The binder covers a surface made mostly of loops on arrestin domain-containing protein 3-like isoform X1, from Kryptolebias marmoratus. Lysines and arginines give this patch a positive character, and a few exposed hydrophobic side chains lie among them. The binder is a 71-residue minibinder with three helices. All structures and changes in binding described here are predictions, not measurements.

The target sequence, which may be one domain of the protein: MFKKTINNFNIHFDAVNERSTFSSGDVIRGQVSFDLTKETEISSVMMRLRGGASVHWSSSAWKMYRNHYSAEEDYFDHKSALIHEGPGEGKGKLPAGRHVYPFTWLLPRGDFPSSFRGPHGHISYTLTVAIRRPWRLSKDFVTELNFVNHGNVDQPELWRLRSRAPTADACAACGAPRVPSQ

The starting binder: DVREDLKILYDNLTDLKSLMQSGGADKEEIQDLADEIYDDIEDLMKKNKDNPAVVARLRKLMAELMKIRSQ

At the outset, binder helix 1 lies against the target's Trp135 and Leu137. Helix 2 presents acidic side chains to the target's Lys38, Arg133 and Lys139, and joins helix 3 around its Phe2. Each trial mutates the current lead, initially this starting binder.

At first look, Asp5→Met is predicted to hurt binding. The binder's Asp5, early in helix 1, rests against the target's Leu137. Methionine might seem a natural partner for leucine, but the variant cannot be placed on the target reliably, so there are no new contacts to interpret. Asp5 stays.

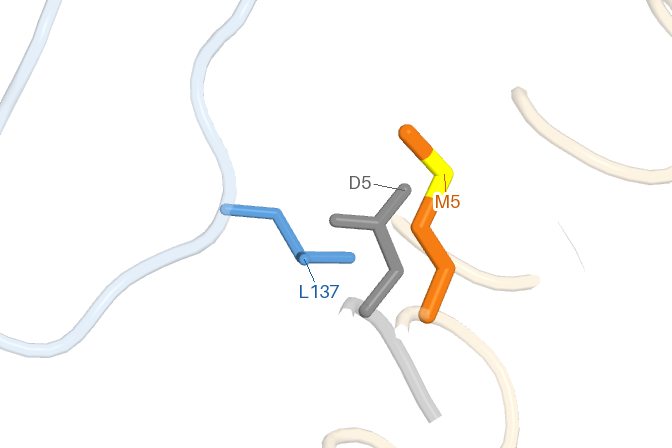
Asp5→Met near the target's Leu137, with the old side chain in gray, the new one in orange and the target in blue. Each close-up shows one of several predicted models, with close polar atoms joined by dashes; the text follows the consensus of the predictions, so the two can differ.

After Asp5→Ile, the binder is expected to hold the target more loosely than the current lead does. A branched hydrophobic side chain replaces the aspartate beside the target's Leu137, and again no dependable binding arrangement emerges. The mutation is dropped.

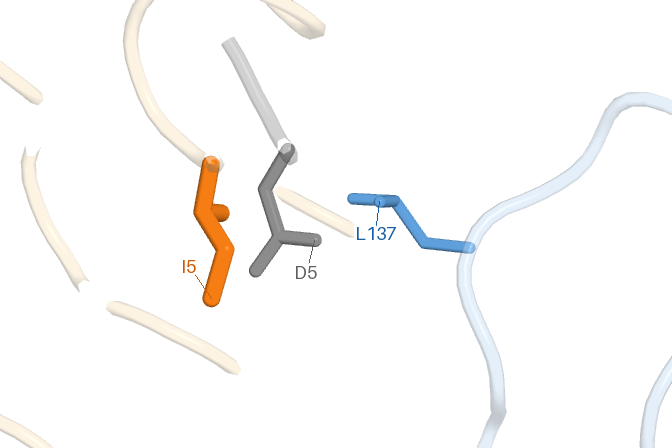
Asp5→Ile beside the target's Leu137.

With Tyr38→Phe, the modelled interaction is essentially unaffected. Either ring at this helix 2 position lies against the target's Phe2, which suggests that the tyrosine hydroxyl adds little. The current lead keeps Tyr38.

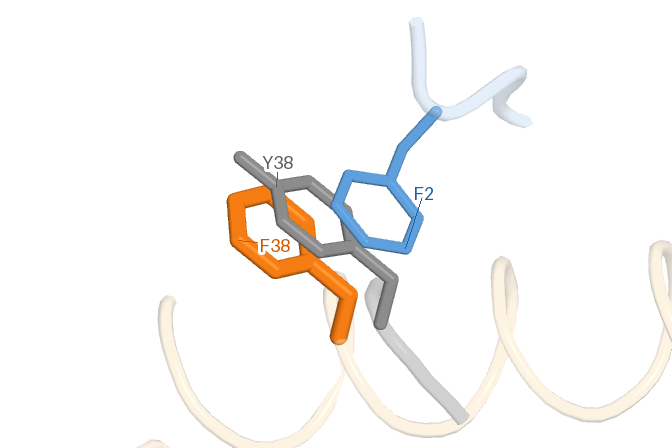
Tyr38→Phe and the target's Phe2.

Against the current lead, Tyr38→Ser is predicted to give a better binder. Serine makes no lasting contact with the target. The binder's Asp39 now meets the target's Phe2, and its Glu36 hydrogen-bonds to the backbone of Thr5. Meanwhile, binder residues Met66 and Arg69 leave Phe2, and Leu44 leaves the target's Leu137. Helix 2 may settle differently without the ring, though the contacts do not clearly explain the gain. Ser38 is carried forward.

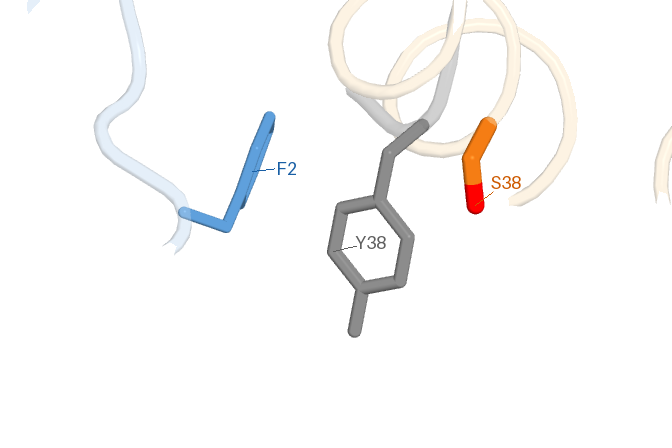
Tyr38→Ser next to the target's Phe2.

For Lys67→Arg, predicted affinity stays about level. Neither side chain at this helix 3 position engages the target steadily, and the charge is conserved. The binder's Asp39 loses touch with the target's Phe2 at no evident cost. Lys67 remains.

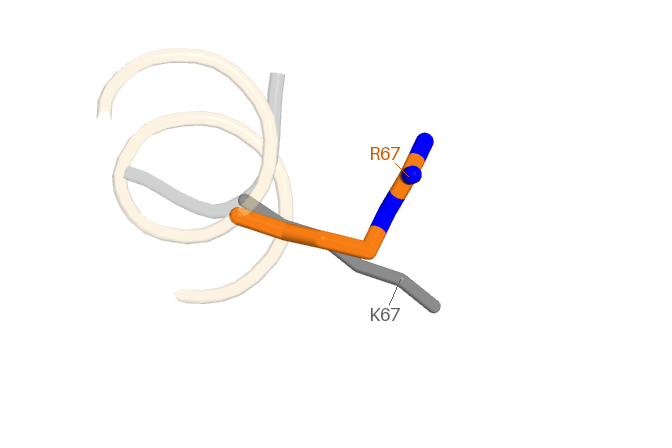
Lys67→Arg, with no target residue near enough to be drawn.

Ile8→Met likely makes the binder looser than the current lead. Both side chains reach from helix 1 to the target's Arg136 and Leu137, but the binder shifts. Its Asp35 gains a hydrogen bond to the target's Lys3 backbone, while Glu36 loses its bond to the Thr5 backbone and Asp40 its salt bridge to Lys139. The stiffer, branched isoleucine may seat the helices better than flexible methionine can. Ile8 is retained.

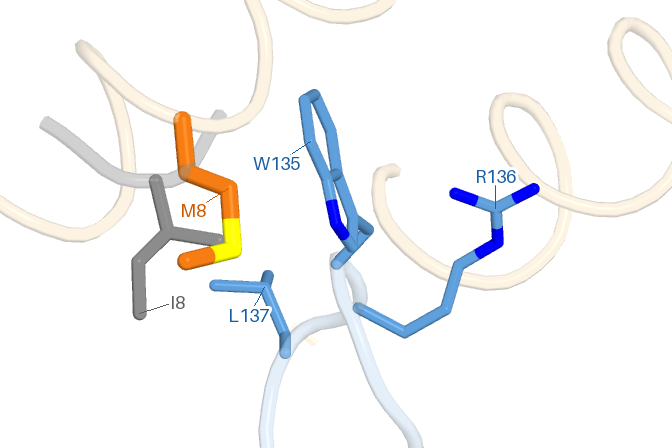
Ile8→Met with the target's Trp135, Arg136 and Leu137.

On inspection, Asp5→Leu appears to hurt predicted binding severely. The aspartate's contact with the target's Leu137 gives way to a complex too uncertain to read. Methionine, isoleucine and leucine all remove a negative charge, which may matter both near a basic target and at the start of a helix, where it complements the helix dipole. Asp5 stays.

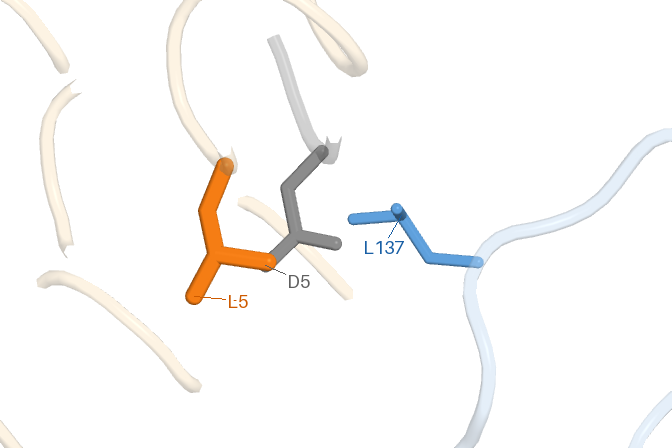
Asp5→Leu alongside the target's Leu137.

After Leu33→Gly, the modelled hold on the target is far looser than that of the current lead. Leu33, in helix 2, only grazes the target's Arg136, and glycine makes no regular contact. Yet the binder moves, and its Ile8 parts from Arg136, among other changes. Glycine forms helices poorly and removes a side chain that may brace the bundle, so the damage plausibly begins within the binder. Leu33 is kept.

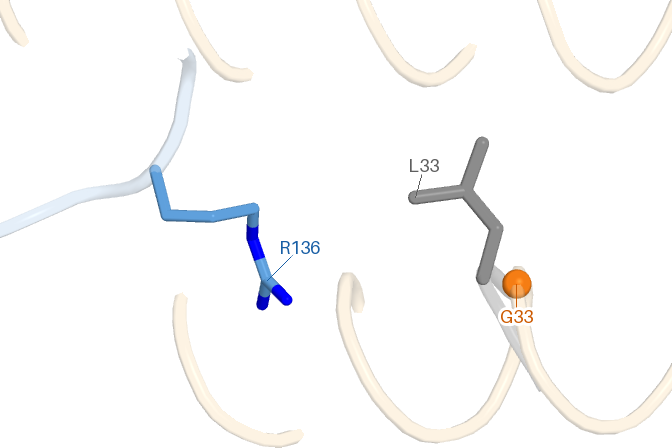
Leu33→Gly near the target's Arg136.

With Leu9→Ile and Asp43→Glu together, the predicted interaction benefits. In helix 1, either residue at position 9 just brushes the target's Leu137. In helix 2, Glu43 preserves the aspartate's salt bridge to the target's Lys139, lies along that lysine, and hydrogen-bonds to the backbone of Asp140, despite approaching its negative charge. The binder shifts, and its Asp35 gains a hydrogen bond to the target's Lys3 backbone. Glutamate's extra reach is a plausible advantage, but neither mutation is tested alone. Both enter the current lead.

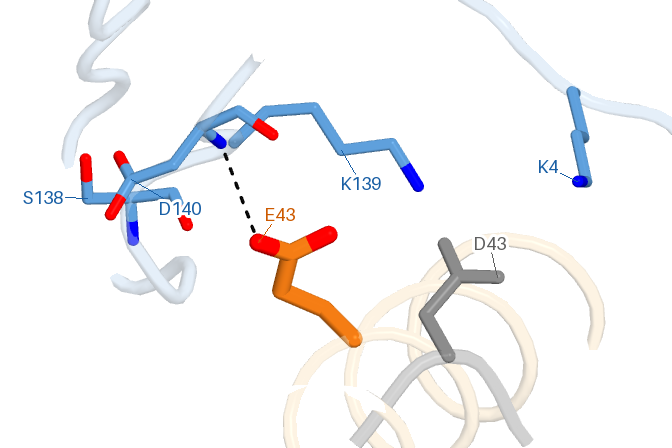
Asp43→Glu with the target's Lys4, Ser138, Lys139 and Asp140.

Compared with the current lead, Asp32→Tyr is predicted to give a much poorer binder. Asp32, in helix 2, makes only glancing contact with the target's Lys38. Tyrosine lies against the target's Lys3 and Lys38 and hydrogen-bonds to Thr5, but salt bridges disappear between binder Glu36 and target Lys38, and between binder Asp39 and target Arg133. A bulky, neutral ring may disturb these charge pairs more than its own contacts repay. Asp32 stays.

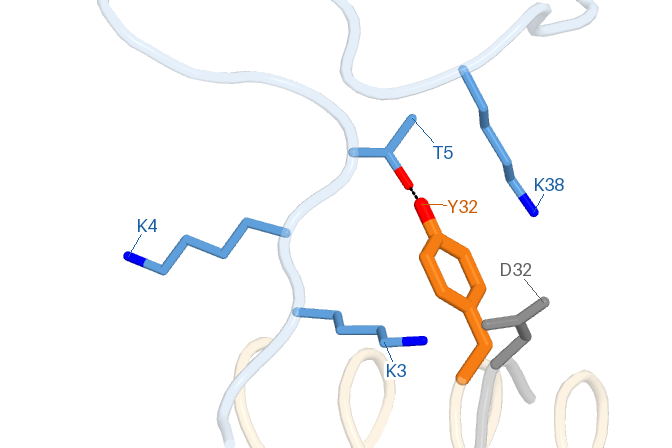
Asp32→Tyr among the target's Lys3, Lys4, Thr5 and Lys38.

For Asp35→Gln, predicted affinity falls sharply. From helix 2, Asp35 rests against the target's Phe2 and Lys3 and hydrogen-bonds to the Lys3 backbone. Glutamine keeps only the Phe2 contact. The binder shifts, gaining a salt bridge from Asp40 to the target's Lys139 but losing those from Glu36 to Lys38 and from Asp39 to Arg133. A short carboxylate seems better suited to this backbone than a longer, neutral amide. The mutation is set aside.

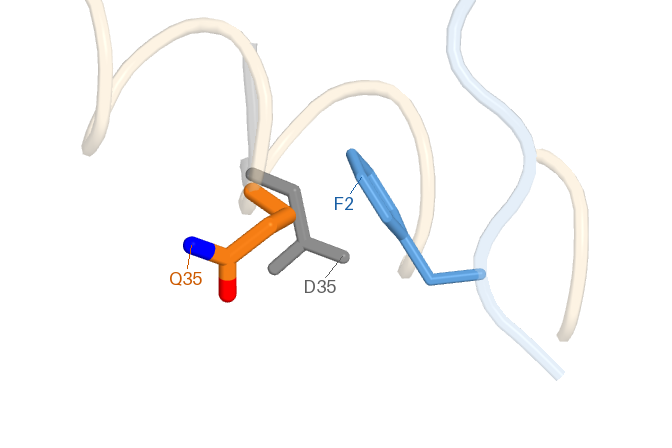
Asp35→Gln near the target's Phe2, with the old binder laid onto the new pose.

Together, Asp39→Glu and Glu42→His likely make a looser binder than the current lead. Both sit in helix 2. Asp39 pairs with the target's Arg133 and Lys139, whereas Glu39 pairs with Arg133 and Arg136 and touches Lys4. His42 gives up the glutamate's salt bridge to the target's Lys4 and finds no stable partner. The binder's Asp35 also loses its bond to the Lys3 backbone. The altered reach, the lost charge or both could be responsible, and neither mutation is kept.

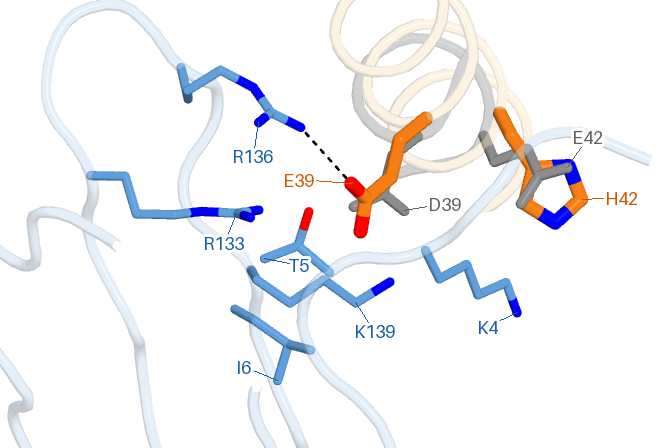
Asp39→Glu and Glu42→His with the target's Lys4, Thr5, Ile6, Arg133, Arg136 and Lys139.

At first look, Glu43→Lys with Arg69→Tyr is predicted to hurt binding greatly. In the current lead, Glu43 engages the target's Lys139 and Asp140 backbone, while Arg69, in helix 3, hydrogen-bonds to the target's Met1 backbone and lies against Phe2. The variant has no trustworthy placement. Repulsion between the new lysine and Lys139 is a reasonable suspect, but it cannot be separated from the loss of arginine. Both mutations are dropped.

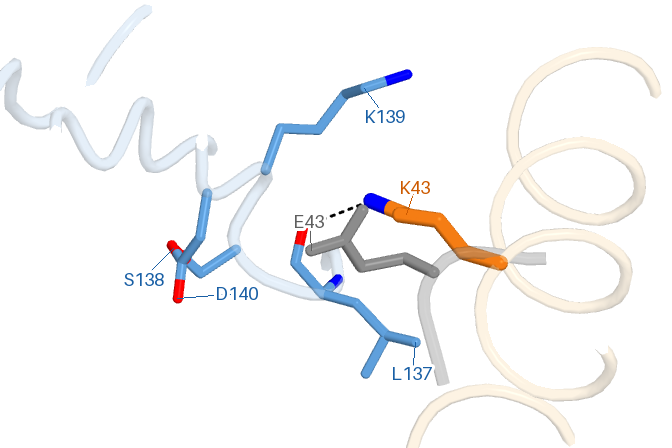
Glu43→Lys with the target's Leu137, Ser138, Lys139 and Asp140.

After Asp40→Tyr, the binder is expected to grip the target far more loosely than the current lead does. Asp40, in helix 2, nestles against the target's Arg136 and Leu137, forming a salt bridge with the former and a hydrogen bond to the backbone of the latter. With tyrosine, the bound arrangement is unresolved. A large, uncharged ring probably suits this close polar fit poorly. Asp40 remains.

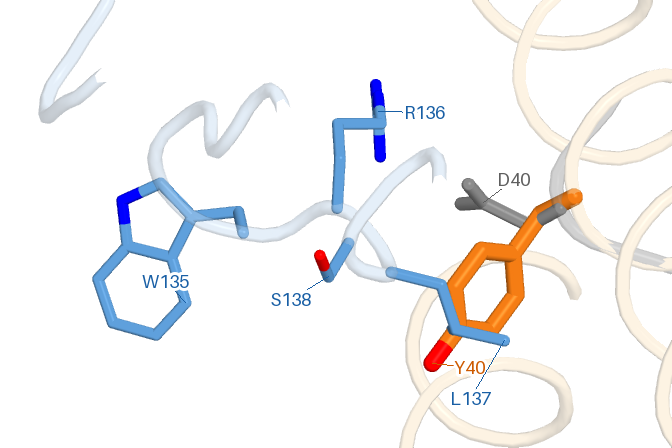
Asp40→Tyr with the target's Trp135, Arg136, Leu137 and Ser138, the variant laid onto the earlier design's pose.

With Ser38→Trp, the modelled interaction benefits. In the current lead, Ser38 does touch the target's Phe2, and tryptophan offers that ring a broader face. The binder's Arg69 gains contact with the target's Met1, while its Met62 leaves Phe2. Size alone cannot be the rule, since serine earlier outperforms tyrosine. The preference may depend on ring shape, or on how the binder sits with Ile9 and Glu43 present. Trp38 is carried forward.

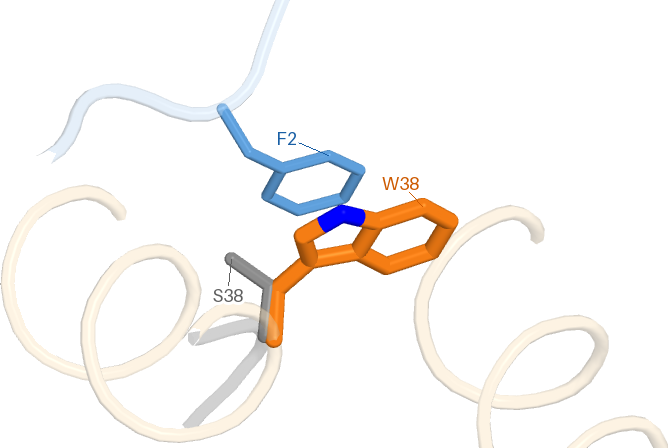
Ser38→Trp against the target's Phe2.

Against the current lead, now bearing Trp38, Asp35→Gln is predicted to give a far poorer binder. The aspartate's hydrogen bond to the target's Lys3 backbone is lost, and glutamine merely skims Phe2, Lys3 and Lys4. The binder's Asp39 also loses its salt bridge to the target's Lys139, and Arg69 its bond to the Met1 backbone. The same result in both backgrounds strengthens the case for Asp35, which stays.

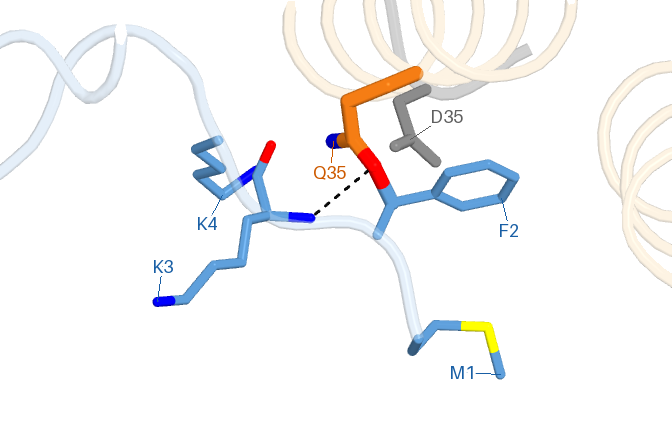
Asp35→Gln with the target's Met1, Phe2, Lys3 and Lys4.

For Glu36→Gln, computed affinity holds roughly steady. Glutamine at this helix 2 position gives up the salt bridge to the target's Arg136, but still lies against that residue and shares a backbone hydrogen bond with it. The binder's Asp32 gains a salt bridge to the target's Lys38, which may help compensate. Glu36 is retained.

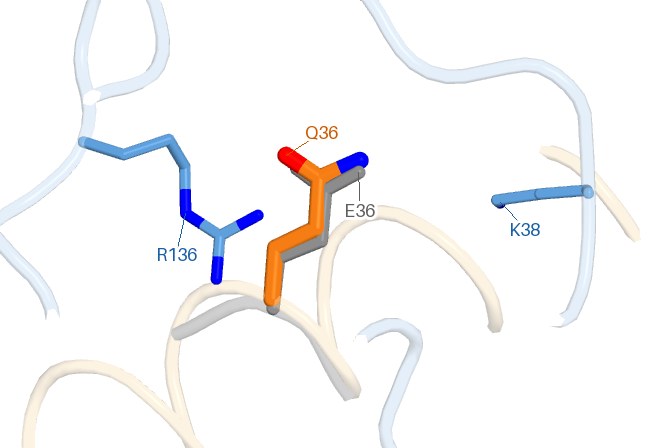
Glu36→Gln with the target's Lys38 and Arg136.

The best design overall carries Leu9→Ile, Tyr38→Trp (by way of serine) and Asp43→Glu. It is predicted to bind far better than the starting binder, with a confidently modelled interface.

Its sequence: DVREDLKIIYDNLTDLKSLMQSGGADKEEIQDLADEIWDDIEELMKKNKDNPAVVARLRKLMAELMKIRSQ

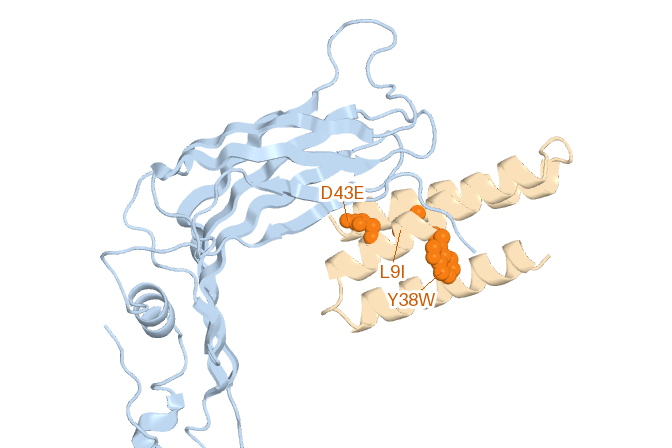
The whole final complex, with the target in pale blue, the binder in pale orange and side chains that differ from the start as orange spheres.

On this target, the predictions favor an acidic helix set between hydrophobic contacts. The target's Phe2 is covered by the binder's Trp38, Leu65 and Arg69, with tryptophan preferred to serine at position 38 in the later background. The target's Leu137 meets the binder's Asp5, Ile8, Ile9, Asp40 and Leu44. Here isoleucine is favored over methionine at position 8, and aspartate over the hydrophobic residues tried at position 5.

Along binder helix 2, the clearest preferences are for short acidic side chains: Asp35 at the target's Lys3 backbone, Asp40 against Arg136 and Leu137, and Asp32 near Lys38. The binder's Asp39 and Glu43 pair with the target's Lys139, and Glu42 with Lys4, although these positions are tested only in paired mutations. Position 36 accepts glutamate or glutamine. The binder's Asn12, Lys46 and Lys47 add hydrogen bonds to the target's backbone, but are never varied.

The predictions disfavor tyrosine at binder positions 32 and 40, glutamine at 35, glycine at 33, and lysine at 43 combined with tyrosine at 69. They tend to reward preserving the carboxylates that face this basic surface, even where a larger neutral side chain would touch more of it.